Researcher: The target is a zinc finger Ogr/Delta-type domain-containing protein.

Target sequence: MKCPHCKAKTIIRTSQELSELTRKQYRQCTNVYCCHSFTVLQSVSETIVPSACPDPTVKIPISPKKTTTNYIQDKA

Starting minibinder sequence: SNPNSPEAVHEAKLYRLDLRTLRRNVRIIRREIRAVRRGGGSAAARRRVRRLRRIIRAKRRNIRRTQRLLAAVLQ

Co-folded model of the target and the binder:
């Protein structure tokens, strides 16, 4: 991921696992003149194909077809 | 706040890393200013020195802010 200010390369200084689904990365811009330090939240966003061996404590949204009523019948 | 909580300890570590980087970068830029000035006093050189000094002032403000954030976490 590039620095949003100067577009220079950034490095990860450390990562913190906030949960099984979310990691917080602490990034440092390598441009000496910029020196921006910032955080990035990286998360599992949606399931496309469900796990065949699910852990019941894991809650991930299934990728929604928000208009399922528009092109498929209501699922039973 | 609790300075011994895992969150506070982690936050303090990050502020210390930020301070180390900011201070190192100020030293690098100060060396660049000295090098530019050794090359002579052209109008271009004076403009570059003024730009580099503005960047150092911004970094020194960031150092002071980061020092205050660190102090707040540690109390």
């Amino acid at each position: 991921m590039k620095c949003p200010h100067c577009k220079a390369k950034t490095i990860i200084r450390t990562s913190q696992e906030l949960s099984e689904l979310t990691r917080k990365q602490y990034r440092q811009c390598t441009n000496v003149y910029c020196c921006h330090s910032f955080t990035v939240l990286q998360s599992v966003s949606e399931t496309i194909v469900p796990s065949a061996c699910p852990d019941p404590t894991v809650k991930i949204p299934i990728s929604p077809k928000k208009t399922t009523t528009n092109y498929i019948q209501d699922k039973a | 706040s609790n300075p011994n909580s895992p969150e506070a300890v982690h936050e303090a570590k990050l502020y210390r890393l930020d301070l180390r980087t900011l201070r190192r970068n100020v030293r690098i830029i100060r060396r660049e200013i000295r090098a530019v000035r050794r090359g002579g006093g052209s109008a271009a050189a004076r403009r570059r020195v003024r730009r580099l000094r503005r960047i150092i002032r911004a970094k020194r403000r960031n150092i002071r802010r980061t020092q205050r954030l660190l102090a707040a976490v540690l109390q």

Modeller: All structures and binding changes here are computed predictions, unconfirmed by measurement.

Researcher: The first step is H10F+E32A. In the binder's first helix, H10 rests against target Y26, while E32 lies against target Y33 and hydrogen-bonds to it. Would you keep this variant or drop it?

Modeller: Drop it; predicted binding suffers. The variant cannot be placed reliably on the target, so its contacts are unknown. Alanine cannot make glutamate's hydrogen bond, which may matter, but either edit could be responsible.

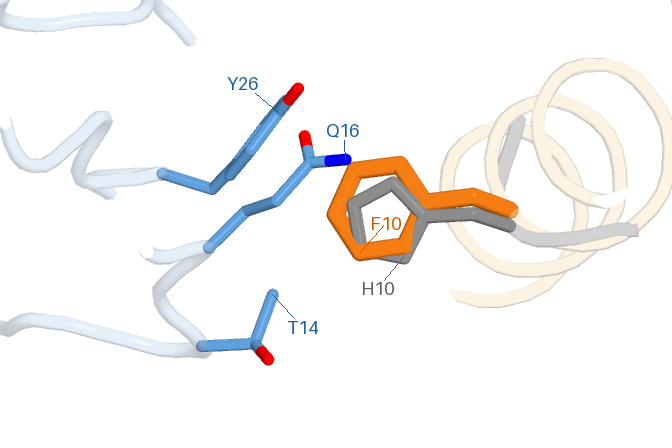
H10F near target T14, Q16 and Y26, with the old side chain in gray, the new one in orange and target residues in blue. In every panel, a dashed line is a polar contact in that particular model; the text goes by what most predictions agree on, which may be fewer bonds.

Researcher: Next is L14F+V26I, also in the first helix. Binder L14 touches target Y26, and binder V26 has no lasting contact with the target. Is binding impaired?

Modeller: Not at all; it's predicted to be enhanced, and this becomes the incumbent. F14 reaches target R13, Y26, R27 and S37, while I26 stays out of the interface. Binder E7 gains a salt bridge to target K24, and binder H10 hydrogen-bonds to target T14 and meets Q16, though binder L17 loses its backbone hydrogen bond to target R13. The broad ring probably covers the target's strands better than leucine, although this step cannot separate the edits.

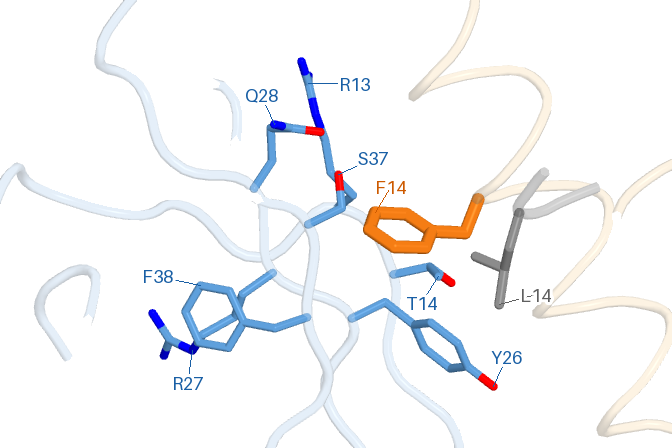
L14F with target R13, Y26, R27 and S37.

Researcher: Binder N25 sits against target V32, and binder E32 has its hydrogen bond and close contact with target Y33. Does N25M+E32V compromise recognition of the target?

Modeller: Yes, predicted recognition is severely compromised, and no trustworthy bound arrangement emerges. Both edits swap a polar side chain for a nonpolar one beside a target loop. Losing the bond to Y33 is again a suspect, but the methionine may contribute too.

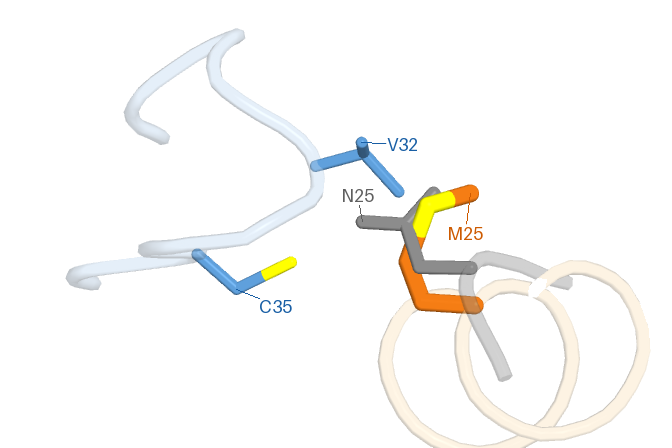
N25M with target V32 and C35.

Researcher: Binder E7 forms the salt bridge with target K24, and L52, in the binder's second helix, leans on target Y33. Is E7Q+L52I an upgrade or a downgrade?

Modeller: A predicted downgrade. Q7 trades the salt bridge for a hydrogen bond to target Y26, and I52 only grazes Y33. Binder K59 gains a hydrogen bond to the Y33 backbone, but those from binder D18 to target S37 and binder R48 to Y33 disappear. The lost charge pair and a looser fit around the tyrosine are both plausible causes.

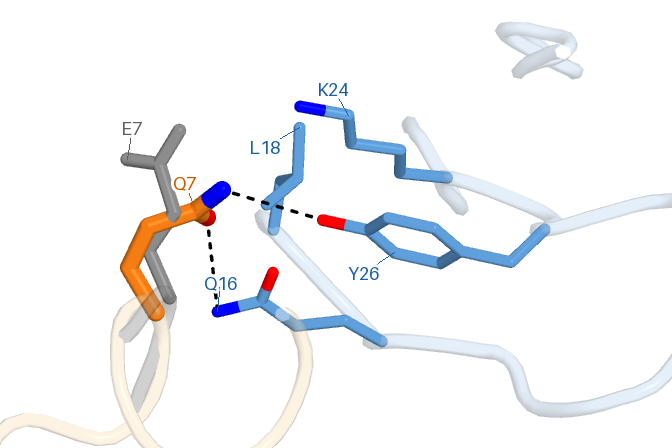
E7Q with target Q16, L18, K24 and Y26.

Researcher: Binder K13 lies along target T14, while binder T21 hydrogen-bonds to target R13 and touches C35. Would you keep K13H+T21W or drop it?

Modeller: Drop it; modelled binding suffers. H13 hardly reaches T14. W21 spreads over target Q28, T30 and C35 and hydrogen-bonds to the C29 backbone, but the bond to R13 goes, as does binder R48's bond to target Y33. The tryptophan's added surface apparently fails to repay what the pair gives up.

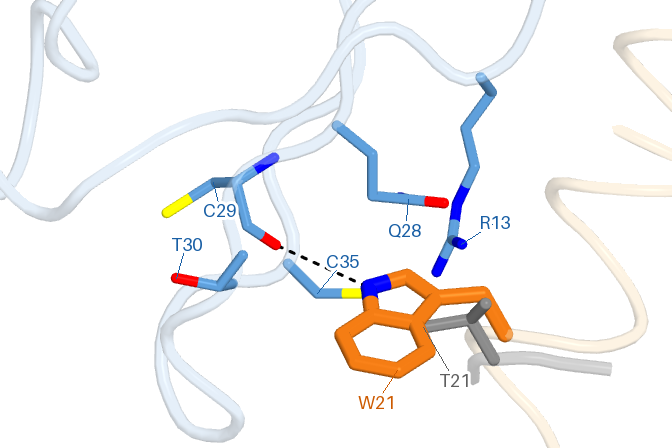
T21W with target R13, Q28, C29, T30 and C35.

Researcher: G39, at the end of the binder's first helix, makes no regular contact with the target. Is binding impaired by G39A?

Modeller: No, it's predicted to be preserved. A39 doesn't engage the target either, so the added methyl group probably has nothing to act on. The incumbent keeps its glycine.

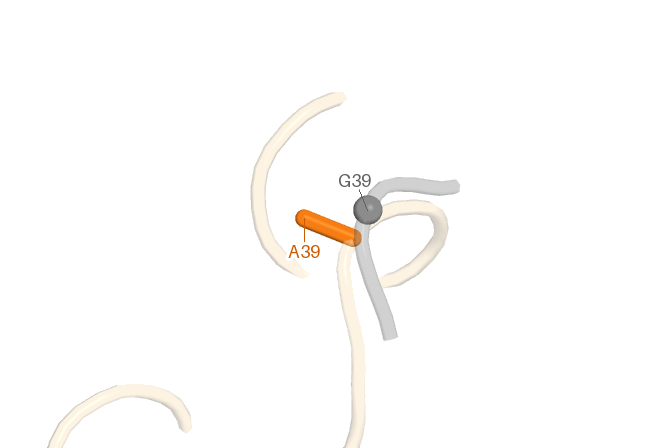
G39A, with no target residue near enough to draw.

Researcher: In the second helix, binder K59 hydrogen-bonds to the backbone of target V32 and rests on Y33. Does K59H compromise recognition?

Modeller: No, predicted recognition improves, and K59H joins the incumbent. H59 keeps the bond to V32 and gives up the Y33 contact. A shorter, less flexible side chain might make that bond at a smaller cost in lost motion, but the contacts alone don't explain the gain.

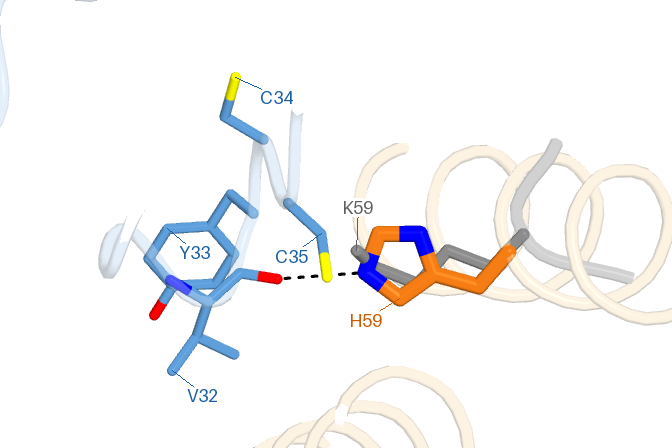
K59H with target V32, Y33, C34 and C35.

Researcher: Binder F14 spans target R13, Y26, R27 and S37, and binder L22 touches target C35. Is F14L+L22Y an upgrade or a downgrade?

Modeller: A large downgrade in predicted binding. L14 reaches only target T14 and Y26, while Y22 still meets C35. Binder H10 shifts its packing from target Q16 and Y26 to T14, and binder E11 also comes off Y26. I suspect the phenylalanine helps seat its neighbours as well as itself, though the bulkier Y22 may share the blame.

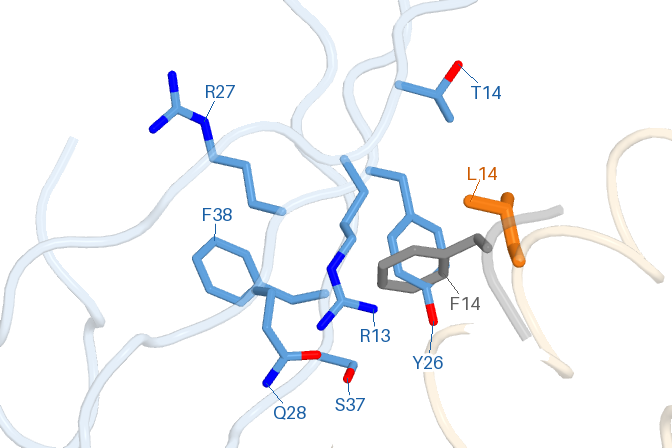
F14L with target R13, T14, Y26, R27 and S37.

Researcher: Binder R20, in the first helix, has no consistent partner on the target. Would you keep R20V or drop it?

Modeller: Either way; predicted binding hardly shifts. V20 finds no partner either, which suggests that this side chain adds little to recognition. The incumbent retains R20.

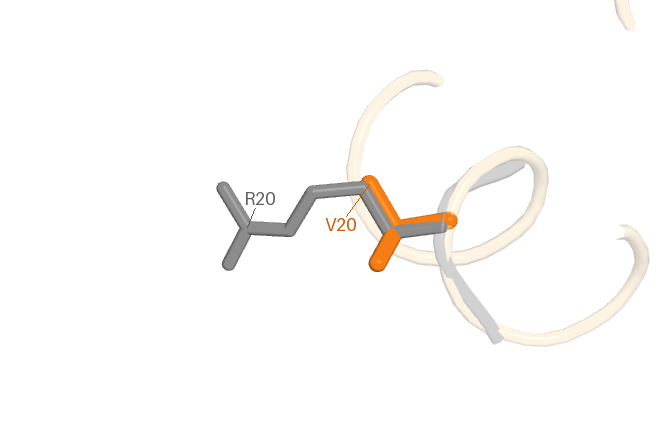
R20V, with no target residue close enough to show.

Researcher: Binder E11 lies against target Y26, and binder D18 hydrogen-bonds to target S37. Is binding impaired by E11A+D18T?

Modeller: Not at all; computed binding is enhanced, and both edits enter the incumbent. Yet A11 only brushes Y26, and T18 only brushes target Q28 and S37, so the contacts don't account for it. Perhaps the carboxylates cost more to strip of water than their interactions return. Neither edit can be credited alone.

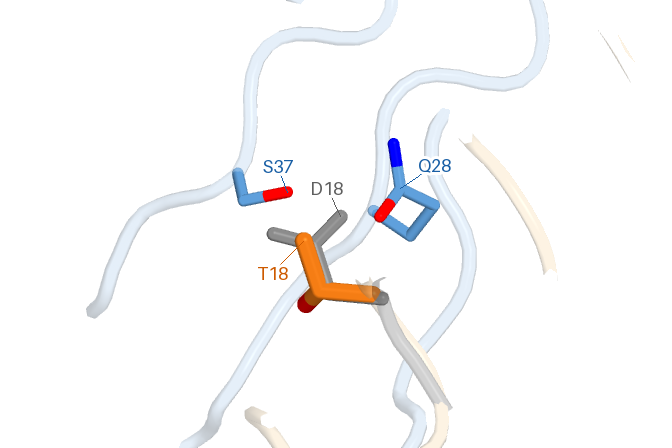
D18T with target Q28 and S37.

Researcher: Binder F14 covers the strand patch around target Y26, and binder I55, in the second helix, presses on target Y33. Does F14K+I55W compromise recognition?

Modeller: Yes, badly, according to the prediction, which finds no dependable placement for the binder. A flexible, charged lysine is probably a poor substitute for the ring, and tryptophan may crowd Y33, but their effects can't be separated.

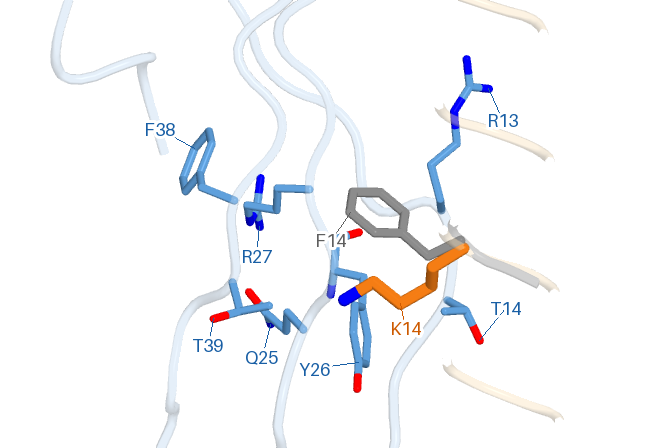
F14K, overlaid on the earlier design's pose, with target R13, T14, Y26 and R27.

Researcher: Binder I28 touches target V32, while binder E32 lies against target Y33 and hydrogen-bonds to it. Is I28Q+E32D an upgrade or a downgrade?

Modeller: Neither; the prediction is a sideways move, and the incumbent stands. Q28 still touches V32 and D32 keeps both interactions with Y33, although binder R24 now sits near the like-charged target R13. Set beside the alanine and valine variants, this suggests that a carboxylate at binder position 32 matters more than its exact reach.

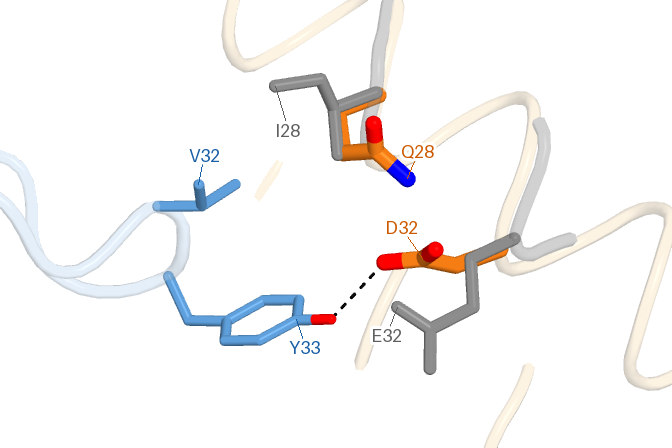
I28Q+E32D with target V32 and Y33.

Researcher: Binder H10 hydrogen-bonds to target T14 and nestles against Q16 and Y26. Binder L17 rests on target R13. Would you keep H10R+L17K or drop it?

Modeller: Drop it; binding is expected to suffer. R10 retains the histidine's contacts, adds packing against target T14 and S15, and hydrogen-bonds to the S15 backbone. However, K17 scarcely meets R13, and binder K13 loses T14. Placing a positive charge beside the target's arginine may outweigh whatever R10 adds.

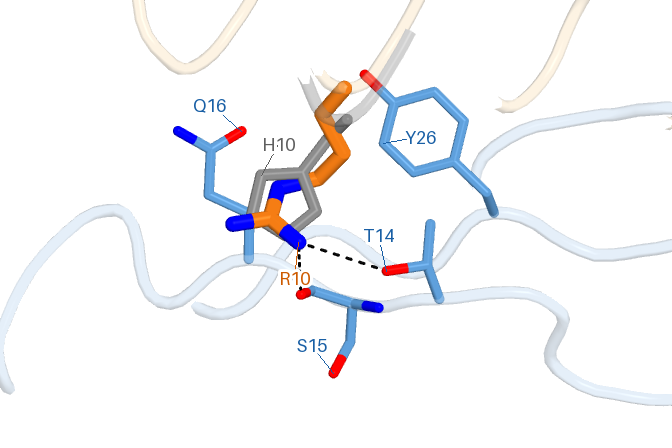
H10R with target T14, S15, Q16 and Y26.

Researcher: F14N on its own replaces the binder ring that contacts target R13, Y26, R27 and S37. Is binding impaired?

Modeller: Yes, predicted binding is impaired. N14 hydrogen-bonds to target T14 and touches only T14 and Y26. Farther away, binder N25 loses a hydrogen bond to the target V32 backbone, and binder H59 loses a contact with target C35. This edit isolates the phenylalanine's value, and suggests that a small polar group cannot replace its broad coverage.

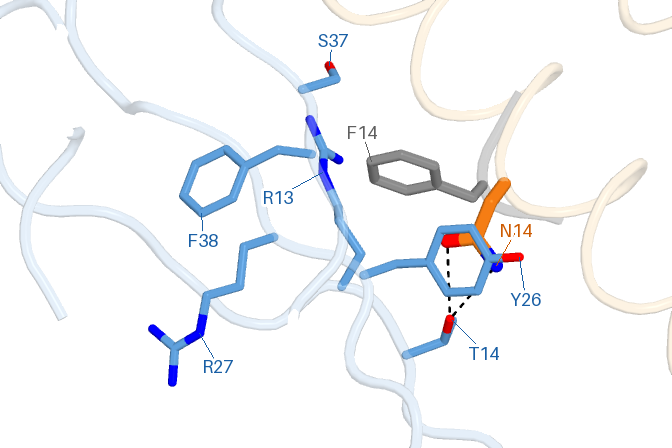
F14N with target R13, T14, Y26, R27 and S37.

Researcher: Binder T21 hydrogen-bonds to target R13 and fits against Q28 and C35. Does T21G compromise recognition?

Modeller: Yes, modelled recognition is compromised. G21 loses the bond and makes only faint contact with Q28 and C35. New hydrogen bonds from binder H10 to the target S15 backbone and from binder T18 to target S37 don't compensate. Both glycine and tryptophan forfeit the bond to R13, so threonine's hydroxyl probably matters; glycine may also loosen the helix.

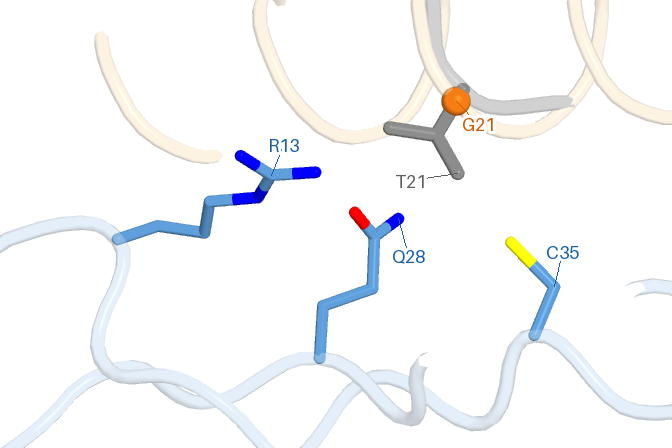
T21G with target R13, Q28 and C35.

Researcher: Binder F14 and L17 both lean on target R13, with F14 also reaching Y26, R27 and S37. Is F14V+L17D an upgrade or a downgrade?

Modeller: A steep predicted downgrade. V14 retains only Y26, and D17 makes no stable contact, despite carrying the opposite charge to R13. Binder H10's hydrogen bond and binder K13's contact with target T14 vanish too. Both replacements are probably too short to cover this surface.

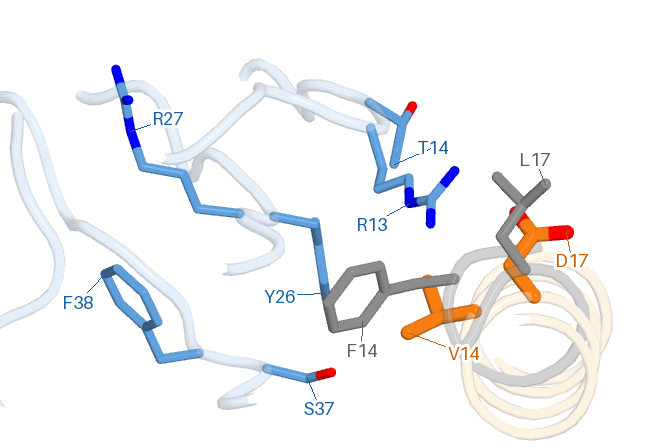
F14V+L17D with target R13, T14, Y26, R27 and S37.

Researcher: In the incumbent, binder H59 hydrogen-bonds to the target V32 backbone and touches C35. Would you keep H59I or drop it?

Modeller: Drop it; computed binding suffers. I59 still touches C35, but its side chain cannot hydrogen-bond. Binder N25 gains contact with C35 as binder T21 loses it. The missing bond to V32, which lysine and histidine both supply, is the likeliest cause.

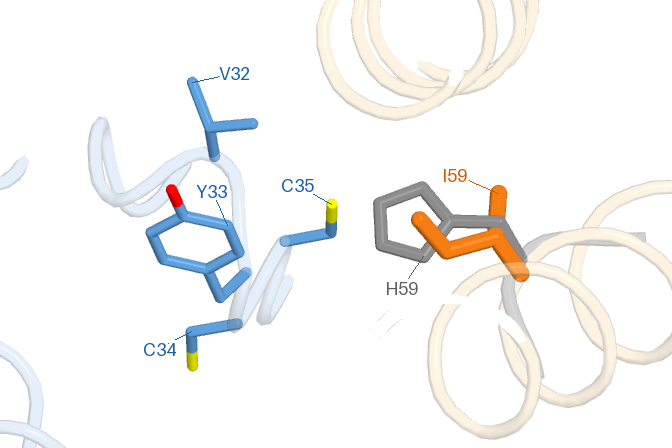
H59I with target V32, Y33, C34 and C35.

Researcher: Binder K13 rests on target T14, and binder H59 has its bond to target V32 and contact with C35. Is binding impaired by K13T+H59W?

Modeller: Yes, it's predicted to be greatly impaired. T13 falls out of contact. W59 stretches across target V32, Y33, C34 and C35 but lacks the backbone bond. Binder N25 also loses its bond to V32, and binder I55 comes off Y33. The large ring may disturb the fit around this loop, though K13T could contribute.

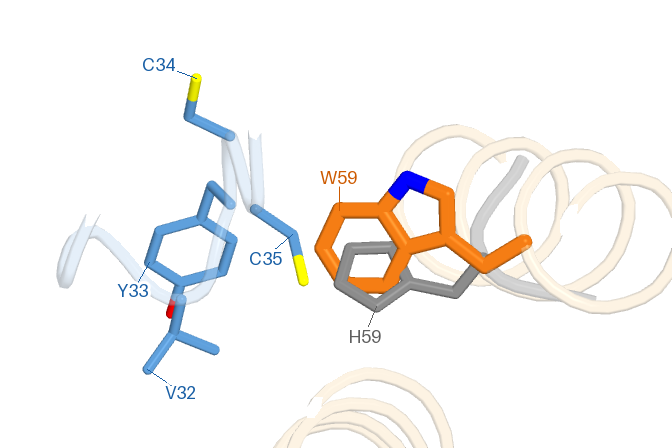
H59W with target V32, Y33, C34 and C35.

Researcher: Which design comes out best overall?

Modeller: The incumbent carrying E11A+L14F+D18T+V26I+K59H. It is predicted to bind far better than the starting design, and its interface is modelled with confidence.

Final sequence: SNPNSPEAVHAAKFYRLTLRTLRRNIRIIRREIRAVRRGGGSAAARRRVRRLRRIIRAHRRNIRRTQRLLAAVLQ

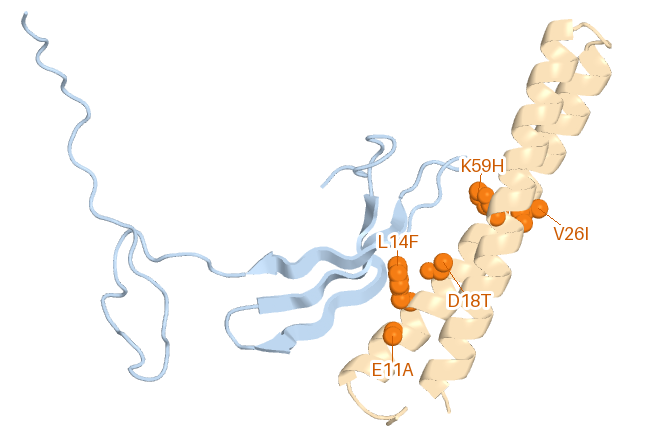
The whole final complex, with the target in pale blue, the binder in pale orange and side chains that differ from the start as orange spheres.

Researcher: What does this target want from a binder?

Modeller: The predictions favor holding its strands and its loop together. On the strands, they favor phenylalanine at binder position 14, covering target R13, Y26, R27 and S37. Binder H10, K13 and L17 flank it, and the small hydroxyl-bearing T21 bonds to target R13. Alanine and threonine at binder positions 11 and 18 are preferred, as a pair, over acidic residues.

At the loop, target V32, Y33 and C35 are met by nonpolar binder L22, I28, I29, L52 and I55, with hydrogen bonds from binder N25, E32, R48 and H59. The predictions favor a carboxylate at binder position 32 and a compact hydrogen-bonding side chain at 59.

They disfavor smaller or nonaromatic replacements for binder F14, glycine at 21 and isoleucine at 59. From paired edits only, they also caution against charge at 17, nonpolar residues at 32, and tryptophan at 21, 55 or 59, even where it touches more of the target.